# Designing a nanobody against FlgN

The nanobody covers a helical surface of the Planctomycetaceae flagellar biosynthesis protein FlgN, where charged and polar side chains mix with hydrophobic ones. The starting design meets it mainly through the CDR2 and CDR3 loops.

Target sequence: MTANQPAEYLAFFKHRCEHCQILLALSEQQQAAISENQLDELLSIIGRKQRVLTLMEDTKREQPALWENWQTDREGLDSETRQRCEQYLAETESLLASLVQLEQQGTDQLKKNRDHTQAELQQISRSMKANDAYYDQGESPTHRFLDVGR

Starting nanobody: QVQLVESGGGLVQPGGSLRLSCAASGSDFSLSVMGWYRQAPGKQRELVAHILSYGTTDYADSVKGRFTISRDNAKNTVYLQMNSLKPEDTAVYYCNERDLELSLDGDLGDDEYNSWGQGTQVTVSS

In silico complex, binder last:
Amino acid sequence: MTANQPAEYLAFFKHRCEHCQILLALSEQQQAAISENQLDELLSIIGRKQRVLTLMEDTKREQPALWENWQTDREGLDSETRQRCEQYLAETESLLASLVQLEQQGTDQLKKNRDHTQAELQQISRSMKANDAYYDQGESPTHRFLDVGR
Amino acid sequence: QVQLVESGGGLVQPGGSLRLSCAASGSDFSLSVMGWYRQAPGKQRELVAHILSYGTTDYADSVKGRFTISRDNAKNTVYLQMNSLKPEDTAVYYCNERDLELSLDGDLGDDEYNSWGQGTQVTVSS
């Protein structure tokens, strides 16, 4: 039954807009945590974002008629309610575009951090091998290599 | 502890203007929905306007085009610019802060994620 359908649409789109605002704020905090190399905070933020995403998916699954029927039903809404719903939808679309962009920037920064760390470890390894060769002139430990197969 | 302090109320003639301010402390303002509600004598408290953390606004039909809500996140302050005031706008105006992330927890009561100011009186009379 659809006796409160206009209010249900308005609440549904308002809540989605609010969920996206939480995700964007958390993703901005995520960028700061990545830049400051704060792994514990990064993991906490990721968990908080996952909770929001789960709630959004649950709402969509619990109210599939609202999601599926919007295009048909919006013509029957009064103009004020329809305009409010469409304003929330437009803002949600803008927030999602910003969120996607920010997530890509975070992913790219994490890849750069990983590649930088890998290069530093390789340089340290080369320095250690040069030092070992200098100090190992009288003896070689390579004869104790074990090959256990596979 | 979120604390909200309203200011800017007063007596004004019909057609006049007032600007209300609400200073918030003790909250992560970037995750909050800020709002103004009002309550006239003998009536229920009603939403006037709210503003979401990234700037989306919503207004009661009775104030659209006359009132503007805005926020300054650097100062932790929300404003309500009230123009073309009418006697029907006479009420106590309350600032509200709602923590969006906490409001997702179905186990919390309203007072655990909503905070209210003490209110400021707006009187519009000829």

All structures, and all effects of mutations on binding, are computed rather than measured. Numbering is sequential along each chain and follows no antibody scheme. Each round mutates the parent, the best nanobody so far.

## Round 1: Tyr54Ile

Tyr54Ile in CDR2 sends computed binding sharply down. The tyrosine lies against target Gln21, Leu24 and Ala25 and hydrogen-bonds to Glu28. The mutant cannot be placed reliably, but isoleucine probably lacks the reach and polar tip that suit this site.

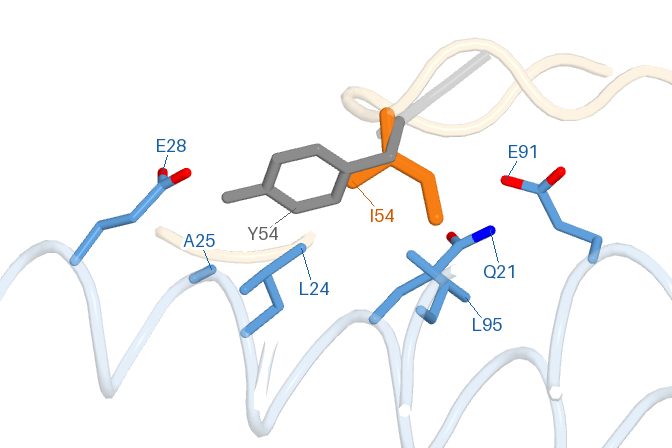
Tyr54Ile overlaid on the parent's pose near target Gln21, Leu24 and Glu28, with the old side chain gray, the new one orange and target residues blue. These views use one predicted model apiece and draw its polar contacts as dashes; only those that persist from model to model count as bonds in the text.

## Round 2: Leu100Ile

Leu100Ile in CDR3 is predicted to impair binding. Leucine rests on target Glu18 and Ile22, while the mutant's placement is uncertain. The two side chains are similarly hydrophobic, so branching next to the backbone may be the problem.

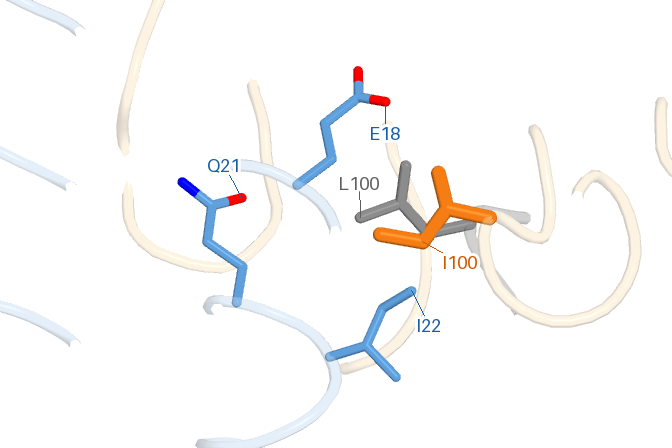
Leu100Ile beside target Glu18, Gln21 and Ile22.

## Round 3: Glu101Tyr

With Glu101Tyr in CDR3, the modelled interaction gets much weaker. Glutamate forms a salt bridge with target Arg48, which neutral tyrosine cannot do. That loss is a plausible cause, though no dependable model of the mutant complex emerges.

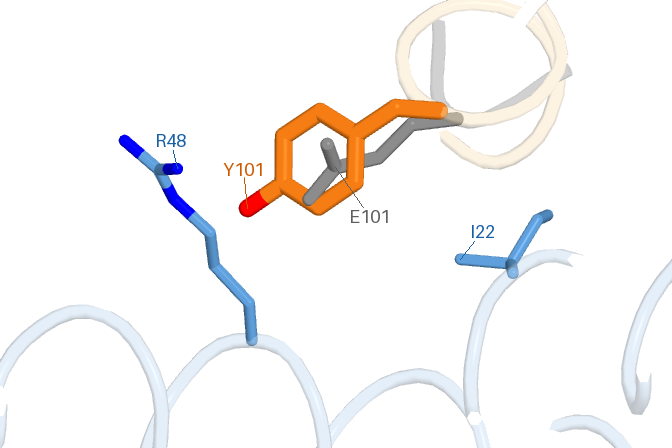
Glu101Tyr with target Ile22 and Arg48.

## Round 4: Asp58Asn

Asp58Asn in CDR2 lowers computed binding. Aspartate pairs with target Arg84 and hydrogen-bonds to Tyr88. Asparagine's contacts are unresolved, but it keeps the shape while dropping the charge, which suggests that the charge matters.

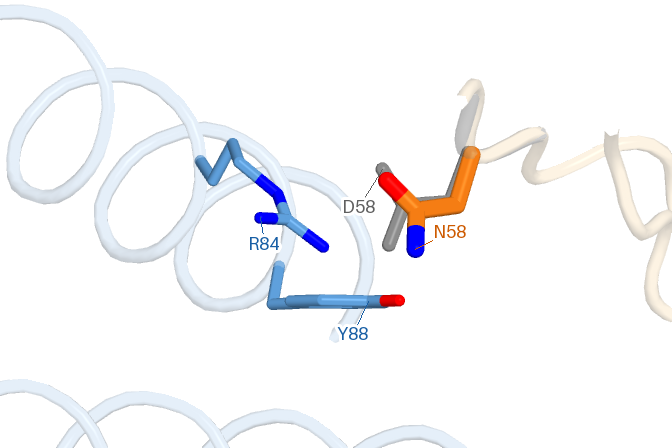
Asp58Asn overlaid on the parent's pose, with target Arg84 and Tyr88.

## Round 5: Ser30Arg

Ser30Arg in CDR1 is predicted to improve binding. Serine only grazes target Ala25, whereas the long, positive arginine reaches target Glu28. The resulting salt bridge likely explains the gain, and this mutant becomes the parent.

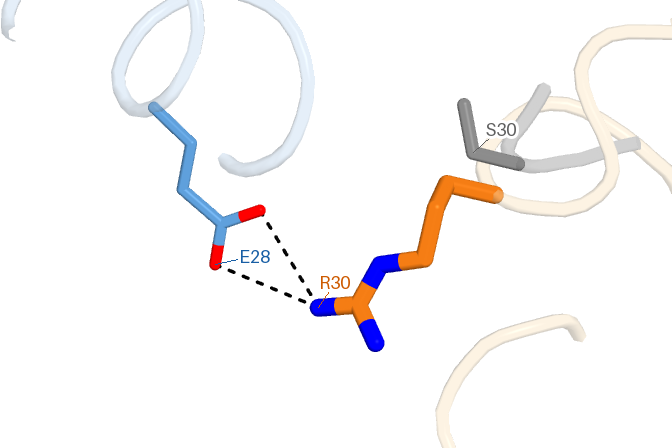
Ser30Arg beside target Glu28.

## Round 6: Val33Thr, Tyr54Arg and Thr56Phe

Combining Val33Thr in CDR1 with Tyr54Arg and Thr56Phe in CDR2 makes the modelled interaction stronger. Val33 has no stable partner, while threonine adds a hydroxyl and hydrogen-bonds to target Glu18. Arg54 keeps tyrosine's packing against target Gln21 and Leu24, leaves Leu95, adds a backbone hydrogen bond to Gln21, and replaces the hydrogen bond to Glu28 with a salt bridge. Thr56 touches target Tyr88 in the parent, whereas the broad phenylalanine ring spans Gln87, Tyr88 and Glu91.

Nanobody Arg30 loses its bridge to target Glu28, perhaps because the new arginine takes over. Each mutation looks chemically useful, but none can be credited alone. All three carry forward.

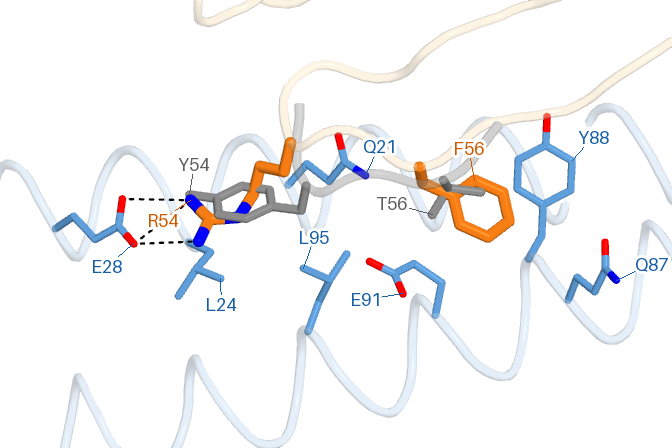
Tyr54Arg and Thr56Phe among target Gln21, Leu24, Glu28, Gln87, Tyr88 and Glu91.

## Round 7: Leu31Val and Phe56His

After Leu31Val in CDR1 and Phe56His in CDR2, computed binding drops steeply. Leu31 only brushes target Ala25 and Arg48, while Phe56 sits against the patch around target Tyr88. The ring swap is thus the likelier cause, although the mutant's binding geometry is uncertain.

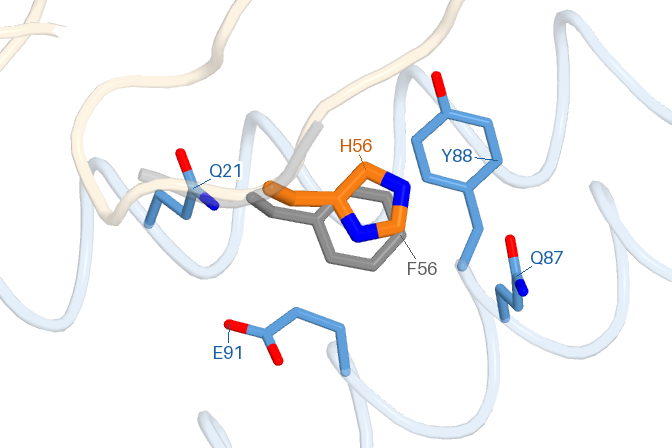
Phe56His with target Gln21, Gln87, Tyr88 and Glu91.

## Round 8: Leu52Ile and Ser53Thr

The CDR2 pair Leu52Ile and Ser53Thr greatly weakens the modelled interaction. Leucine nestles among target Cys17, Glu18, Gln21 and Tyr88, of which isoleucine retains only Gln21. Serine hydrogen-bonds to that glutamine, while threonine makes no lasting contact. Nanobody Thr33 also loses its bond to target Glu18. Both replacements branch near the backbone, which may crowd a close-fitting loop.

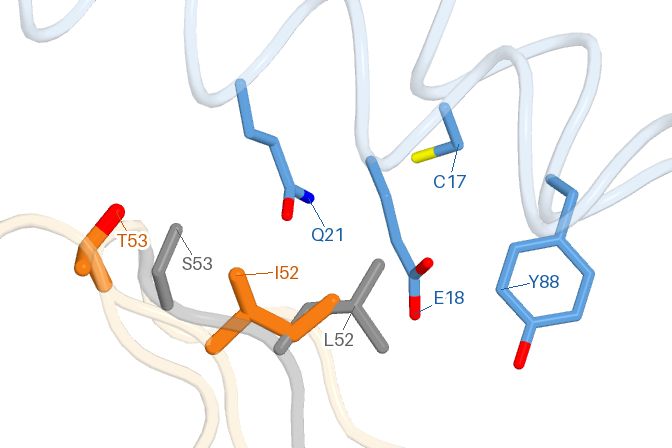
Leu52Ile and Ser53Thr near target Cys17, Glu18, Gln21 and Tyr88.

## Round 9: Tyr59Phe, Arg98Lys and Leu104Glu

Tyr59Phe in CDR2, with Arg98Lys and Leu104Glu in CDR3, is predicted to impair binding severely. In the parent, Tyr59 skims target Arg84, Arg98 pairs with target Glu18 near the like-charged Lys14, and Leu104 leans on target Leu55. Lysine may pair less well, or glutamate may suit a hydrophobic contact poorly. The mutant has no reliable placement to help decide.

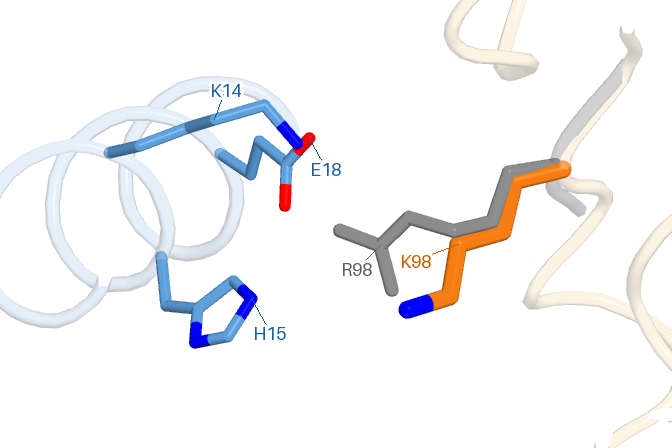
Arg98Lys overlaid on the parent's pose, with target Lys14, His15 and Glu18.

## Round 10: His50Tyr, Leu52Val and Arg54Val

With His50Tyr, Leu52Val and Arg54Val in CDR2, computed binding goes far down. The original residues line a target helix: His50 at its Lys14, Leu52 around its Glu18, and Arg54 out to its Glu28. The new contacts are unknown, but both valines shorten the reach and neither can form a salt bridge. The bulkier tyrosine may contribute too.

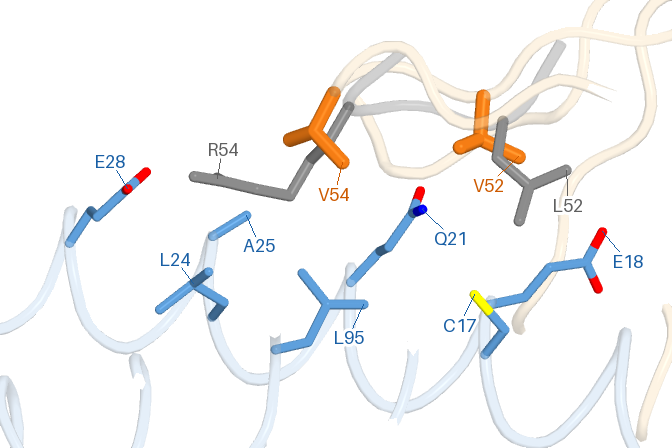
Arg54Val and Leu52Val overlaid on the parent's pose, near target Cys17, Glu18, Gln21, Leu24 and Glu28.

## Round 11: Leu52His, Leu100Glu and Glu101Asp

Leu52His, Leu100Glu and Glu101Asp leave the modelled interaction much weaker. Both leucines touch target Glu18, and Glu101 pairs with target Arg48. The mutant finds no convincing orientation. Polar replacements may spoil the packing, particularly an acid beside target Glu18, and aspartate may fall short of the arginine.

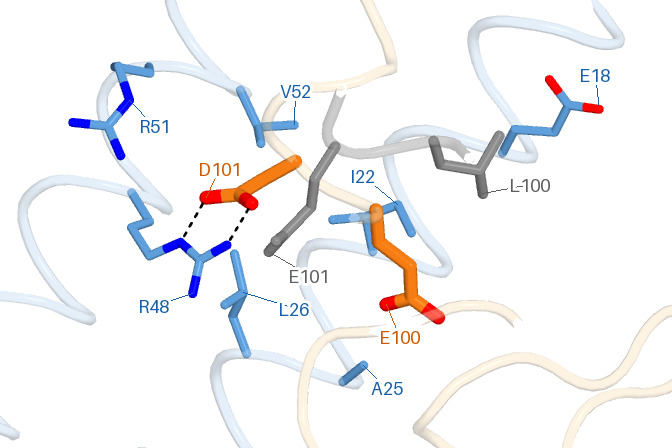
Glu101Asp and Leu100Glu near target Glu18, Ile22, Arg48 and Arg51.

## Round 12: Leu52Val

Leu52Val alone cuts computed binding sharply. The nanobody shifts, and valine touches target Gln21 and Leu24, giving up leucine's contacts with Cys17, Glu18 and Tyr88. Nanobody Thr33 loses its hydrogen bond, and His50 moves from target Lys14 to Glu91. Leucine's length and shape appear to hold CDR2 in register.

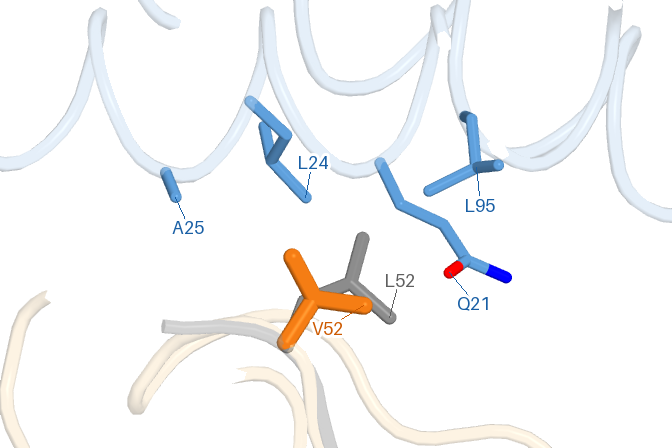
Leu52Val with the parent overlaid on the new pose, near target Gln21, Leu24, Ala25 and Leu95.

## Round 13: Ser53His, Phe56Tyr and Leu104Glu

Together, Ser53His, Phe56Tyr and Leu104Glu are predicted to impair binding greatly. Ser53 hydrogen-bonds to target Gln21, while Phe56 and Leu104 cover target Tyr88 and Leu55, respectively. Extra bulk at the first site or added polarity at the others could be responsible, but the mutant complex is too uncertain to tell.

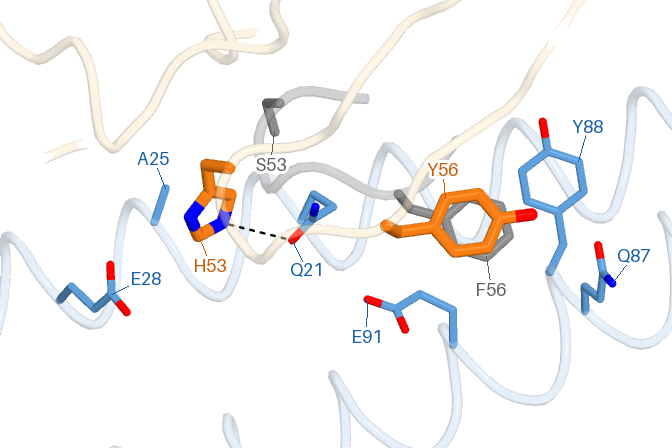
Phe56Tyr and Ser53His with target Gln21, Glu28, Tyr88 and Glu91.

## Round 14: Phe56His

On its own, Phe56His makes the modelled interaction far weaker. Histidine touches target Gln87, Tyr88 and Glu91 just as phenylalanine does, so the contacts do not explain the drop. Burying a more polar ring may be costly. This mutation could account for round 7 by itself.

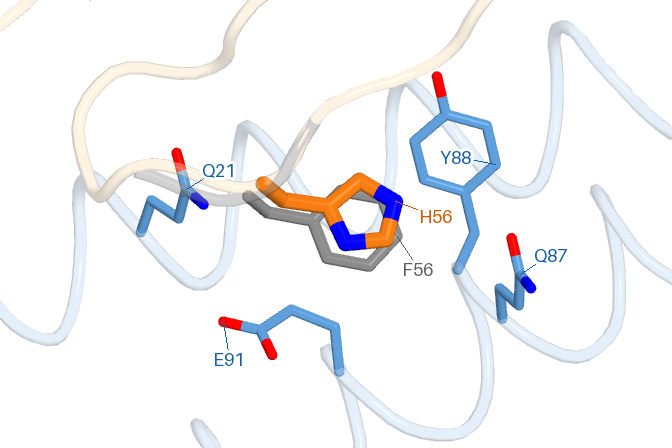
Phe56His beside target Gln21, Gln87, Tyr88 and Glu91.

## Round 15: Phe56Gln

Phe56Gln brings computed binding steeply down. A flexible amide replaces the ring lying on target Gln87, Tyr88 and Glu91, and the nanobody's position becomes unclear. As with histidine, this suggests a preference for a hydrophobic ring.

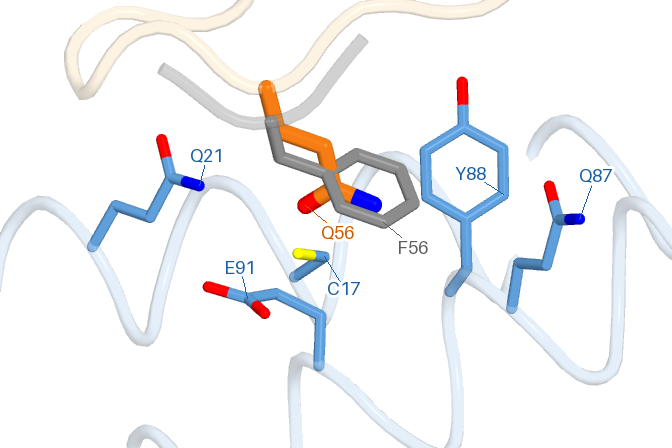
Phe56Gln near target Gln87, Tyr88 and Glu91.

## Round 16: Ser53Phe, Asp58Ser and Leu100Asn

With Ser53Phe, Asp58Ser and Leu100Asn, the modelled interaction weakens greatly. The parent residues supply hydrogen bonding to target Gln21, a salt bridge to Arg84 and packing against Glu18 and Ile22, respectively. No trustworthy arrangement emerges for the mutant, and the lost hydroxyl, charge and hydrophobic surface could each matter.

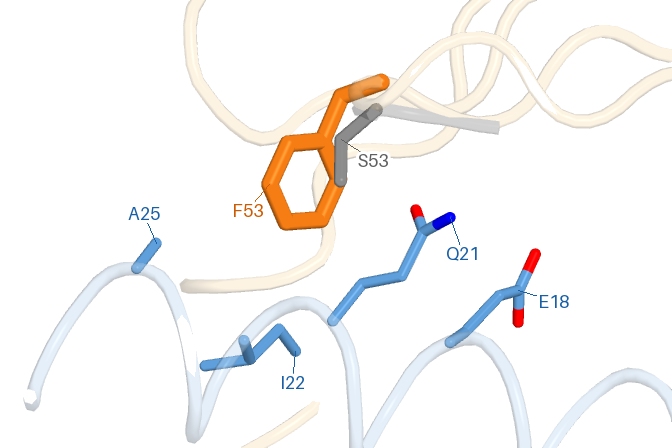
Ser53Phe with target Glu18, Gln21, Ile22 and Ala25.

## Round 17: Leu100Phe and Glu112Ser

With Leu100Phe and Glu112Ser in CDR3, computed binding goes up. Leucine touches target Glu18 and Ile22, whereas the larger ring lies against Ile22, Arg48 and Val52. Nanobody Glu101 switches its salt bridge from target Arg48 to Arg51, Ser103 gains a backbone hydrogen bond to target His19, and Leu31 meets target Leu26.

Position 112 makes no stable target contact before or after. Phenylalanine is therefore the likelier contributor, though it is not tested alone. Both mutations are kept.

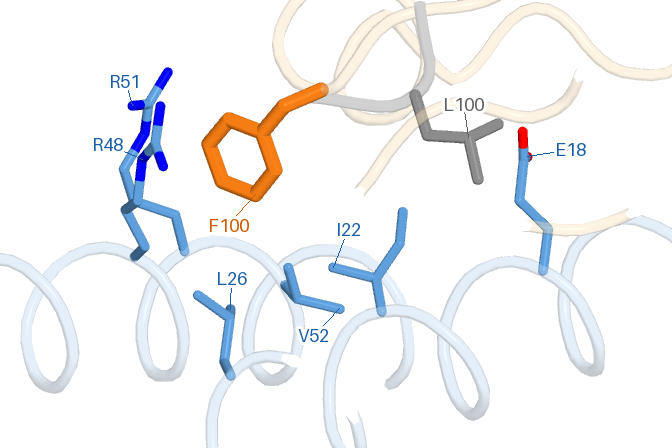
Leu100Phe among target Glu18, Ile22, Arg48, Arg51 and Val52.

## The resulting design

The best design carries Ser30Arg, Val33Thr, Tyr54Arg, Thr56Phe, Leu100Phe and Glu112Ser. Its predicted binding is far stronger than that of the starting nanobody, and its interface is modelled with confidence.

Final nanobody: QVQLVESGGGLVQPGGSLRLSCAASGSDFRLSTMGWYRQAPGKQRELVAHILSRGFTDYADSVKGRFTISRDNAKNTVYLQMNSLKPEDTAVYYCNERDFELSLDGDLGDDSYNSWGQGTQVTVSS

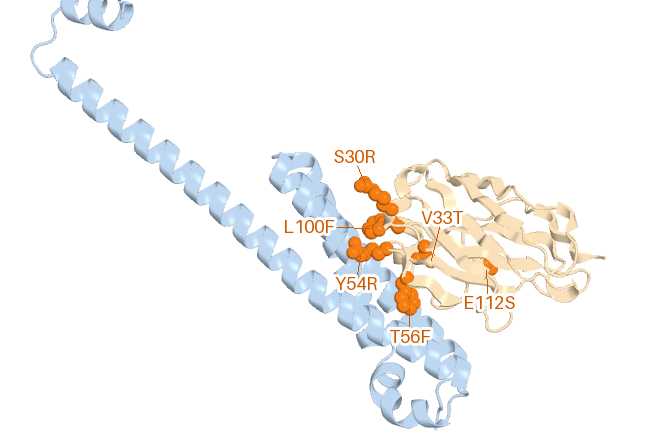
The whole complex, with FlgN pale blue, the nanobody pale orange and side chains that differ from the start as orange spheres.

## What FlgN wants from a binder

The predictions favor a close-fitting CDR2. That means leucine at 52 against target Cys17, Glu18 and Gln21, phenylalanine at 56 over target Tyr88, and aspartate at 58 facing target Arg84. Position 54 suits a long side chain, such as arginine, that lies along the helix and bonds to target Glu28. Arginine at 30 is predicted to help when it reaches that glutamate, but its value once the bridge is lost is untested.

In CDR3, the models favor a large hydrophobic residue at 100 against target Ile22, and glutamate at 101 near target Arg48 or Arg51. The best design also places Thr33 and Arg98 at target Glu18, and Leu104 on target Leu55, although these positions are only tested in combinations.

The predictions argue against valine at 52, isoleucine at 54 or 100, histidine or glutamine at 56, and removing the charge at 58 or 101. Enlarging Ser53 also looks risky, with the caveat that it never changes alone.